Q: How can a small protein grip a site that combines a strand's backbone hydrogen-bonding groups with a partly nonpolar helix flanked by aspartates? The target is nicotinamidase from Asaia.

Target sequence: MVPALQNPARTALIIVDVQNDFLPGGALAVPEGDLILPPMNQLVRQEFAAIIATRDWHPAAHVSFISEGGPWPVHCVAGTPGADFPSGLDQSRISHIIHKGLDPACDSYSGFFDNERRHSTGLDALLHGLDIEHVLLAGLALDFCVRATAQDASQLGFNTTLALSASRGIAADPCPCLEELRKIGVTIATD

Starting minibinder: HLPGLTVSRLSRGDRLTIEVNYRGEEYRLYPAGERFILDPSSDDEEFLRALRRFWRRFRRRYYR

In silico complex, binder last:
Amino acid sequence: MVPALQNPARTALIIVDVQNDFLPGGALAVPEGDLILPPMNQLVRQEFAAIIATRDWHPAAHVSFISEGGPWPVHCVAGTPGADFPSGLDQSRISHIIHKGLDPACDSYSGFFDNERRHSTGLDALLHGLDIEHVLLAGLALDFCVRATAQDASQLGFNTTLALSASRGIAADPCPCLEELRKIGVTIATD
Amino acid sequence: HLPGLTVSRLSRGDRLTIEVNYRGEEYRLYPAGERFILDPSSDDEEFLRALRRFWRRFRRRYYR
């Protein structure tokens, strides 16, 4: 949080996959995922050069679905309520939306690249176009899309901070994920 | 400032279009090598200067 406050003109907030299907009651619910909404709504009020949201945005038949041989139930199908932002998210300051997982044959956990690393989402180029040097990440799921996005952000050379209070994972114990992220230079911000 | 900049990806026809909003007006930015085509055009020099800076930085990463 301190780096973001010291250089807001070079800092972007990236809200990862805060979507109805990943909340309690959704098709692929993250345990207690809705608890991220109050701290996330506090984060979006801080000064940033951009507030960017990523969303899983799948076709009706997608390689990640169990029916297509993948590990997940059907979720975040483009244009359905499951793929929408929740009503409890303050969307008013989101300046950009990056959709991912559109290719029926390839999933994309990271907000930056698909899982095959064949195609960029354009997020890296956007951040450079906006002269961003620092990224603050939060969202769902900590141990999947958030982790992958943080790994890519750090590897691409962004100063990367994870806002833990606004992030939740599928695993009951977040510590292995957090330790992995610290080892690659991601700052873990509490509160 | 680049107000309301949205990055749009075209389908597998691989044409990039960047949607830009400025002062409530919608624009599309089309790649043209080191330059770009803006539709509709604009005479706002401050806006155009910001777009040229954005495009220079963006294309270095997108096309590398």

A: The starting binder sets a strand and a helix against target strand His96 to His99 and the target helix around Ala125. Every structure and outcome here is computed, not measured. Each mutant is compared with the parent, the best design so far.

Q: Binder Leu5 makes a backbone hydrogen bond to target His96, and Phe58 rests on target Ala125 and Leu126. With Leu5 to Thr and Phe58 to Gln, does binding go down?

A: Yes, predicted binding drops, and no reliable pose emerges. Putting a polar amide on that nonpolar patch may hurt, but the two replacements cannot be separated.

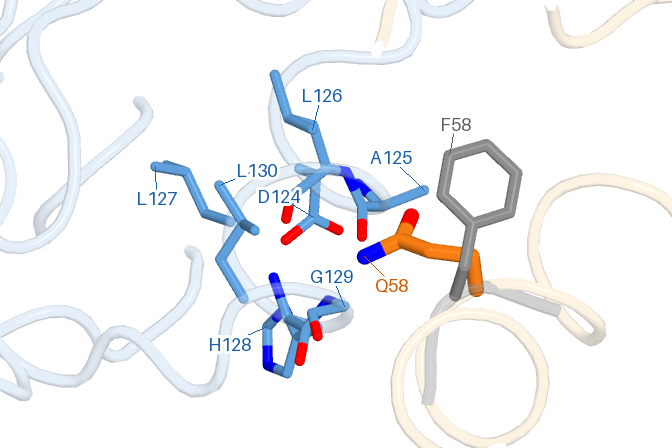
Phe58 to Gln, overlaid on the parent's pose near target Ala125 and Leu126, with the old side chain gray, the new orange and target residues blue. Here and below, any dashes link polar atoms that lie close in one sampled model; the description keeps to bonds found in a majority of the models.

Q: Binder Arg12 has no steady contact, while Arg61 forms a salt bridge with target Asp124, touches Ala125 and hydrogen-bonds to His128. Is Arg12 to Leu with Arg61 to Tyr worse at binding?

A: No, it is predicted to be better and becomes the parent. Leu12 meets target Thr121, and Tyr61 lies against Ala125 and His128. Binder Arg53 gains a salt bridge to Asp131, and Arg57 a hydrogen bond to the His128 backbone. Added nonpolar contact may help, though neither replacement alone can be credited.

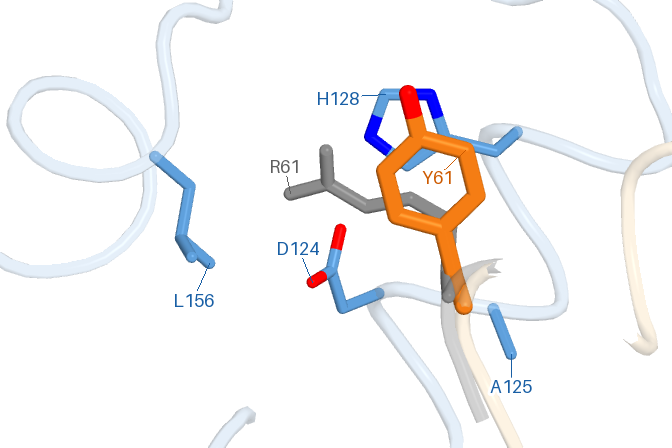
Arg61 to Tyr beside target Asp124, Ala125 and His128.

Q: Does Phe58 to Val, over target Ala125 and Leu126, make a weaker or stronger partner?

A: Far weaker, the prediction suggests, with no dependable pose. Valine is nonpolar too, so the ring's size and reach probably matter.

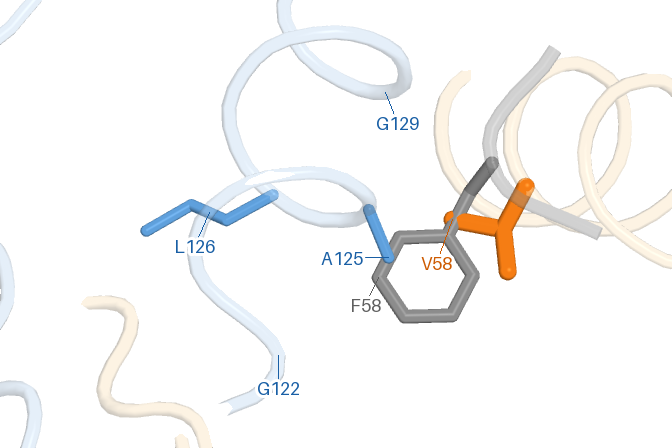
Phe58 to Val near target Gly122, Ala125 and Leu126.

Q: Binder Leu10 touches target His96 and Gly122. If I introduce Leu10 to Gln, does binding fall?

A: Yes, modelled binding falls, and the binder's placement becomes uncertain. An amide is probably costlier to bury than leucine.

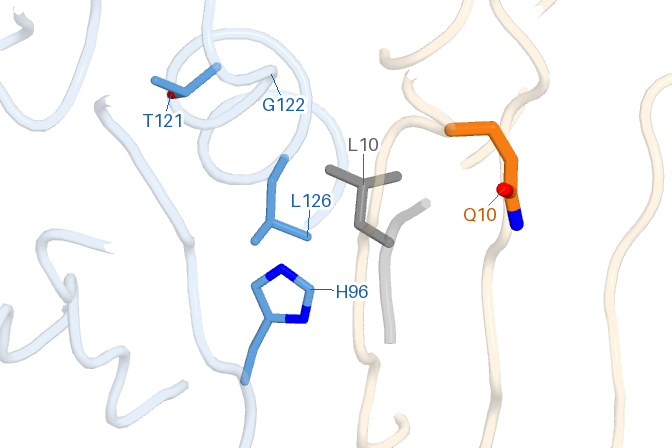
Leu10 to Gln, overlaid on the parent's pose near target His96 and Gly122.

Q: Binder Ser8 only grazes target Ser95 and His96. Is Ser8 to Ile worse than the parent?

A: No, it is predicted to be far better and is carried forward. The pose shifts: Ile8 lies against His96 and pairs its backbone with those of Ser95 and Ile97, while binder Leu10 also pairs with Ile97. The Arg53 salt bridge goes. Isoleucine's branched side chain favors an extended backbone, which likely helps the strands pair.

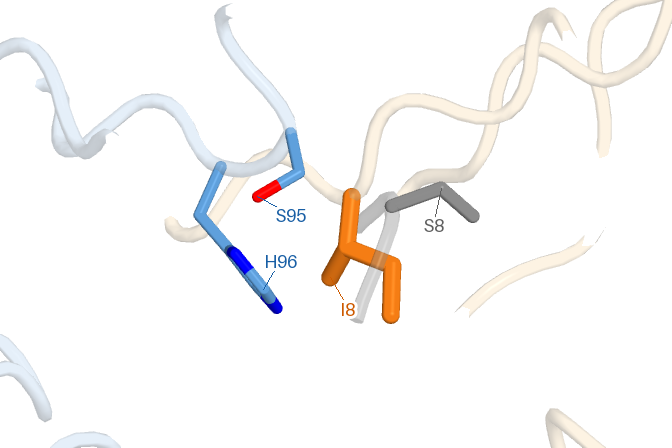
Ser8 to Ile beside target Ser95 and His96.

Q: Binder Tyr61 now covers target Ala125, His128 and Gly129. Is Tyr61 to Glu weaker or stronger?

A: Much weaker in the prediction, without a trustworthy pose. Likely causes are the missing ring and a negative charge near target Asp124.

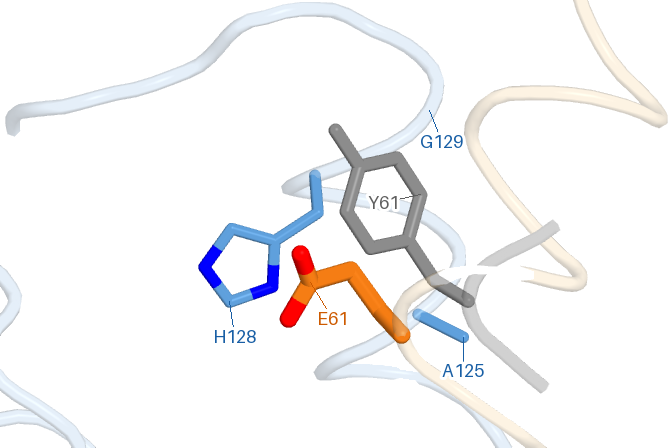
Tyr61 to Glu near target Ala125, His128 and Gly129.

Q: Binder Arg64 just brushes target His128. Does Arg64 to Lys lower binding?

A: No, computed binding holds steady, and the parent stays. Lysine finds no lasting contact, suggesting this terminal residue contributes little.

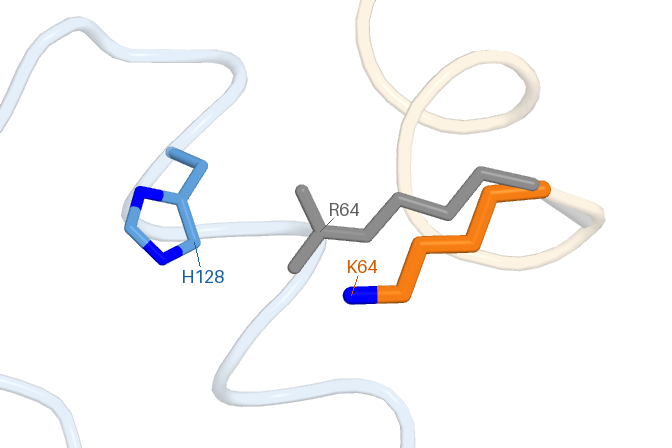
Arg64 to Lys near target His128.

Q: Binder Arg9 leans on target Ile97. Is Arg9 to Glu worse at binding?

A: Yes, it is predicted to be far worse. Glu9 keeps no steady contact, the pose shifts, and binder Ile8 loses its Ser95 backbone bond and His96 contact. A carboxylate probably suits this nonpolar stretch less than arginine's longer hydrocarbon stem.

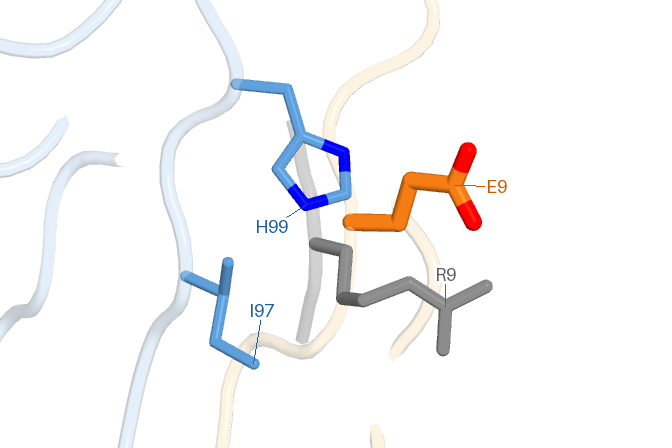
Arg9 to Glu near target Ile97 and His99.

Q: And Arg9 to Ile, at that same Ile97 contact: weaker or stronger?

A: Stronger, by prediction, and it becomes the parent. Ile9 pairs backbone to backbone with target Ile97 and His99 and nestles against Ile98 and Leu126. The strand slides, so binder Val7 takes over the Ser95 pairing from Ile8. A nonpolar, strand-favoring residue seems to fit better than either charged one.

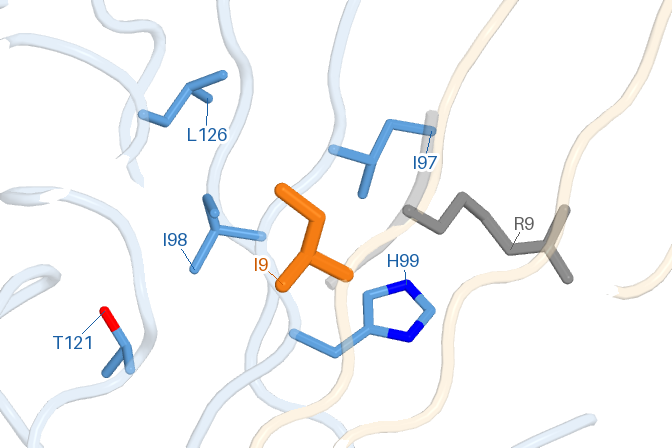
Arg9 to Ile among target Ile97, Ile98, His99 and Leu126.

Q: Binder Leu10 now touches target His99 and Leu102, while Ser11 touches Thr121 and hydrogen-bonds to the Ser120 backbone. With Leu10 to Phe and Ser11 to Thr, does binding go down?

A: No, it is expected to hold, so the parent stays. Both positions keep their contacts and Phe10 adds target Trp57, but binder Ile9 loses Leu126 and Leu12 loses Leu102. Gains and losses may cancel.

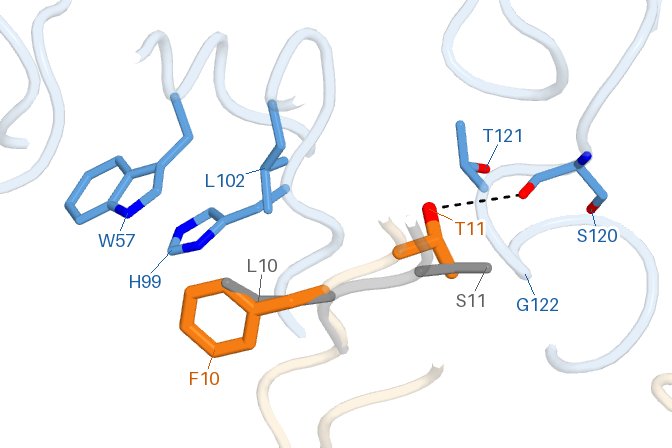
Leu10 to Phe and Ser11 to Thr near target Trp57, His99, Leu102 and Ser120.

Q: Binder Val7 pairs with target Ser95 and Ile97 and touches His96. Is Val7 to Ile worse?

A: No, it is equivalent in the model, with the same contacts. The extra carbon apparently adds little to backbone pairing, and valine stays.

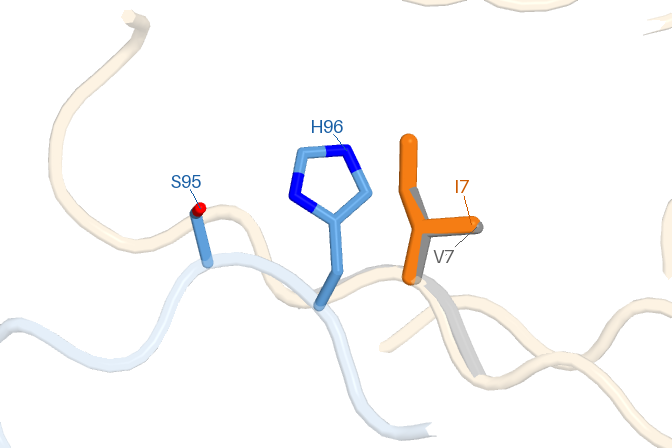
Val7 to Ile beside target Ser95 and His96.

Q: Binder Ile8 now rests on target Ile97 and His99. Is Ile8 to Leu weaker or stronger?

A: Apparently neither, as computed, so isoleucine stays. Leucine keeps both contacts, though binder Phe54 loses target His96. Branching next to the backbone seems dispensable here in this parent.

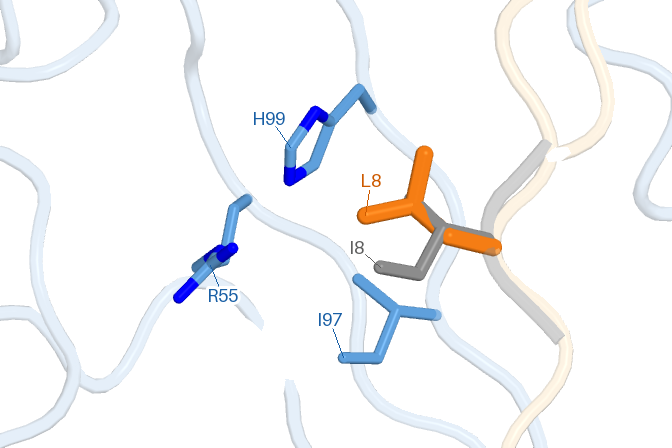
Ile8 to Leu near target Ile97 and His99.

Q: Binder Tyr62 sits on target Gly122 and Ala125. Does Tyr62 to Phe reduce binding?

A: No, predicted binding is about level, and tyrosine stays. Phenylalanine covers the same residues, so the hydroxyl looks unnecessary.

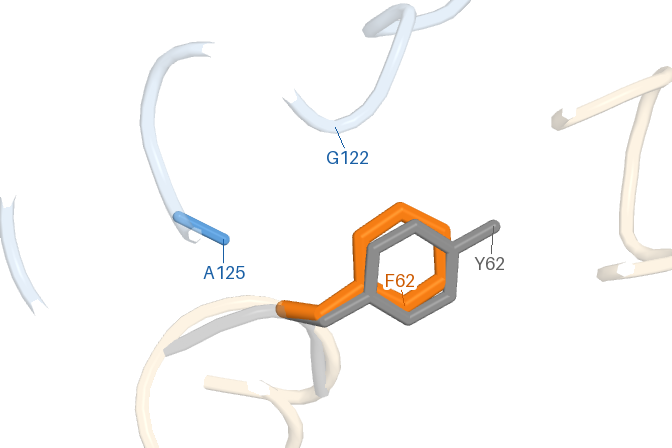
Tyr62 to Phe beside target Gly122 and Ala125.

Q: Is Ser11 to Val worse, given serine's hydrogen bond to target Ser120 and contact with Thr121?

A: No, it is predicted to be equivalent and is not kept. Valine retains Thr121 but loses the bond, while binder Gly13 gains a backbone hydrogen bond to target His119, perhaps compensating.

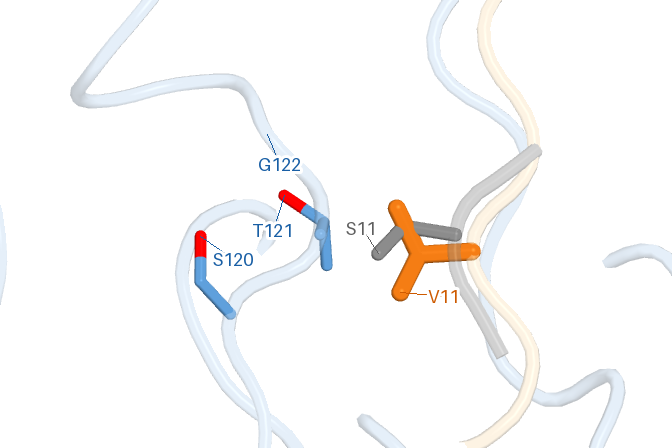
Ser11 to Val near target Ser120 and Thr121.

Q: Binder Leu12 touches target Leu102 and Asp103. Is Leu12 to Asp together with Ser11 to Val weaker or stronger?

A: Neither, the prediction indicates, and the parent stands. Val11 touches target Thr121, and Asp12 touches Leu102 while sitting near the like-charged Asp103. The contacts do not explain why that is tolerated.

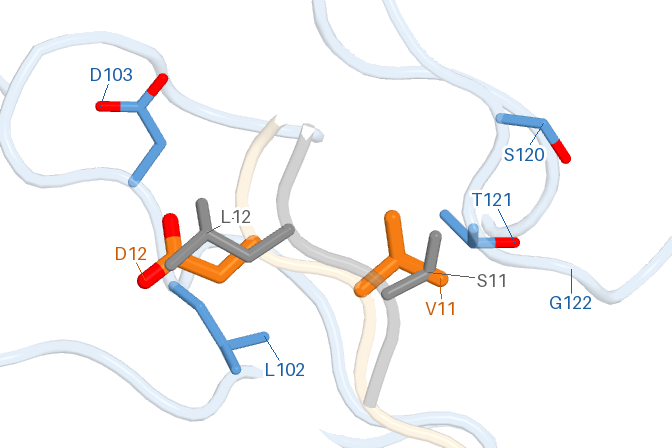
Ser11 to Val and Leu12 to Asp near target Leu102, Asp103 and Thr121.

Q: Binder Thr6 hydrogen-bonds to the target's Ile94 backbone and touches Ile97. With Thr6 to Leu, does binding drop?

A: No, modelled binding holds, and threonine stays. Leucine lies along target Ile94 through Ile97, possibly offsetting the lost hydrogen bond and binder Phe54's lost contact with His96.

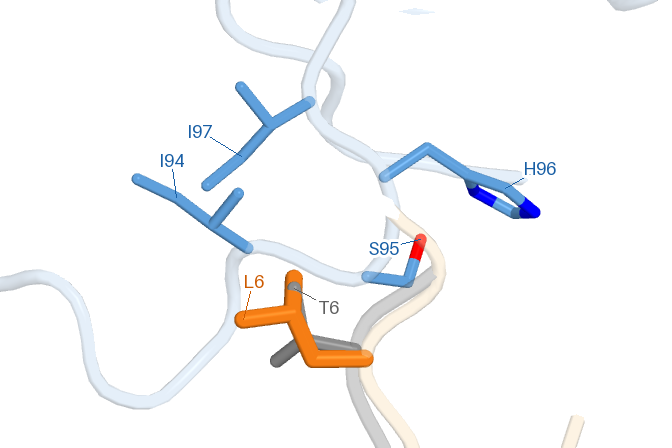
Thr6 to Leu beside target Ile94, Ser95, His96 and Ile97.

Q: Which design comes out best overall?

A: The one carrying Ser8 to Ile, Arg9 to Ile, Arg12 to Leu and Arg61 to Tyr. It is predicted to bind far better than the start, with a confidently modelled interface.

Its sequence: HLPGLTVIILSLGDRLTIEVNYRGEEYRLYPAGERFILDPSSDDEEFLRALRRFWRRFRRYYYR

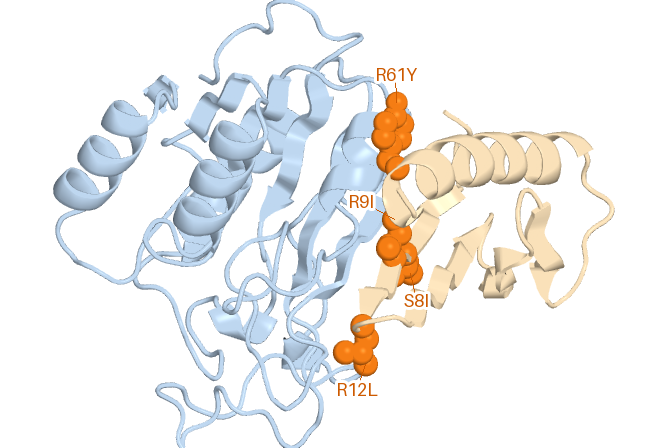
The final complex, with the target pale blue, the binder pale orange and side chains that differ from the start as orange spheres.

Q: What does this target want from a binder?

A: The predictions favor a strand whose Val7 and Ile9 pair with the backbone of target Ser95, Ile97 and His99, with nonpolar side chains at binder positions 7 to 10. They also favor aromatic rings at binder positions 58 and 61, against the helix around target Ala125. Alongside them, either Tyr or Phe serves at 62, and binder Arg57 forms a salt bridge with target Asp131. Binder positions 6, 11, 12 and 64 tolerate the alternatives considered. The predictions argue against glutamate at 9 or 61, glutamine at 10, and shrinking Phe58 to valine.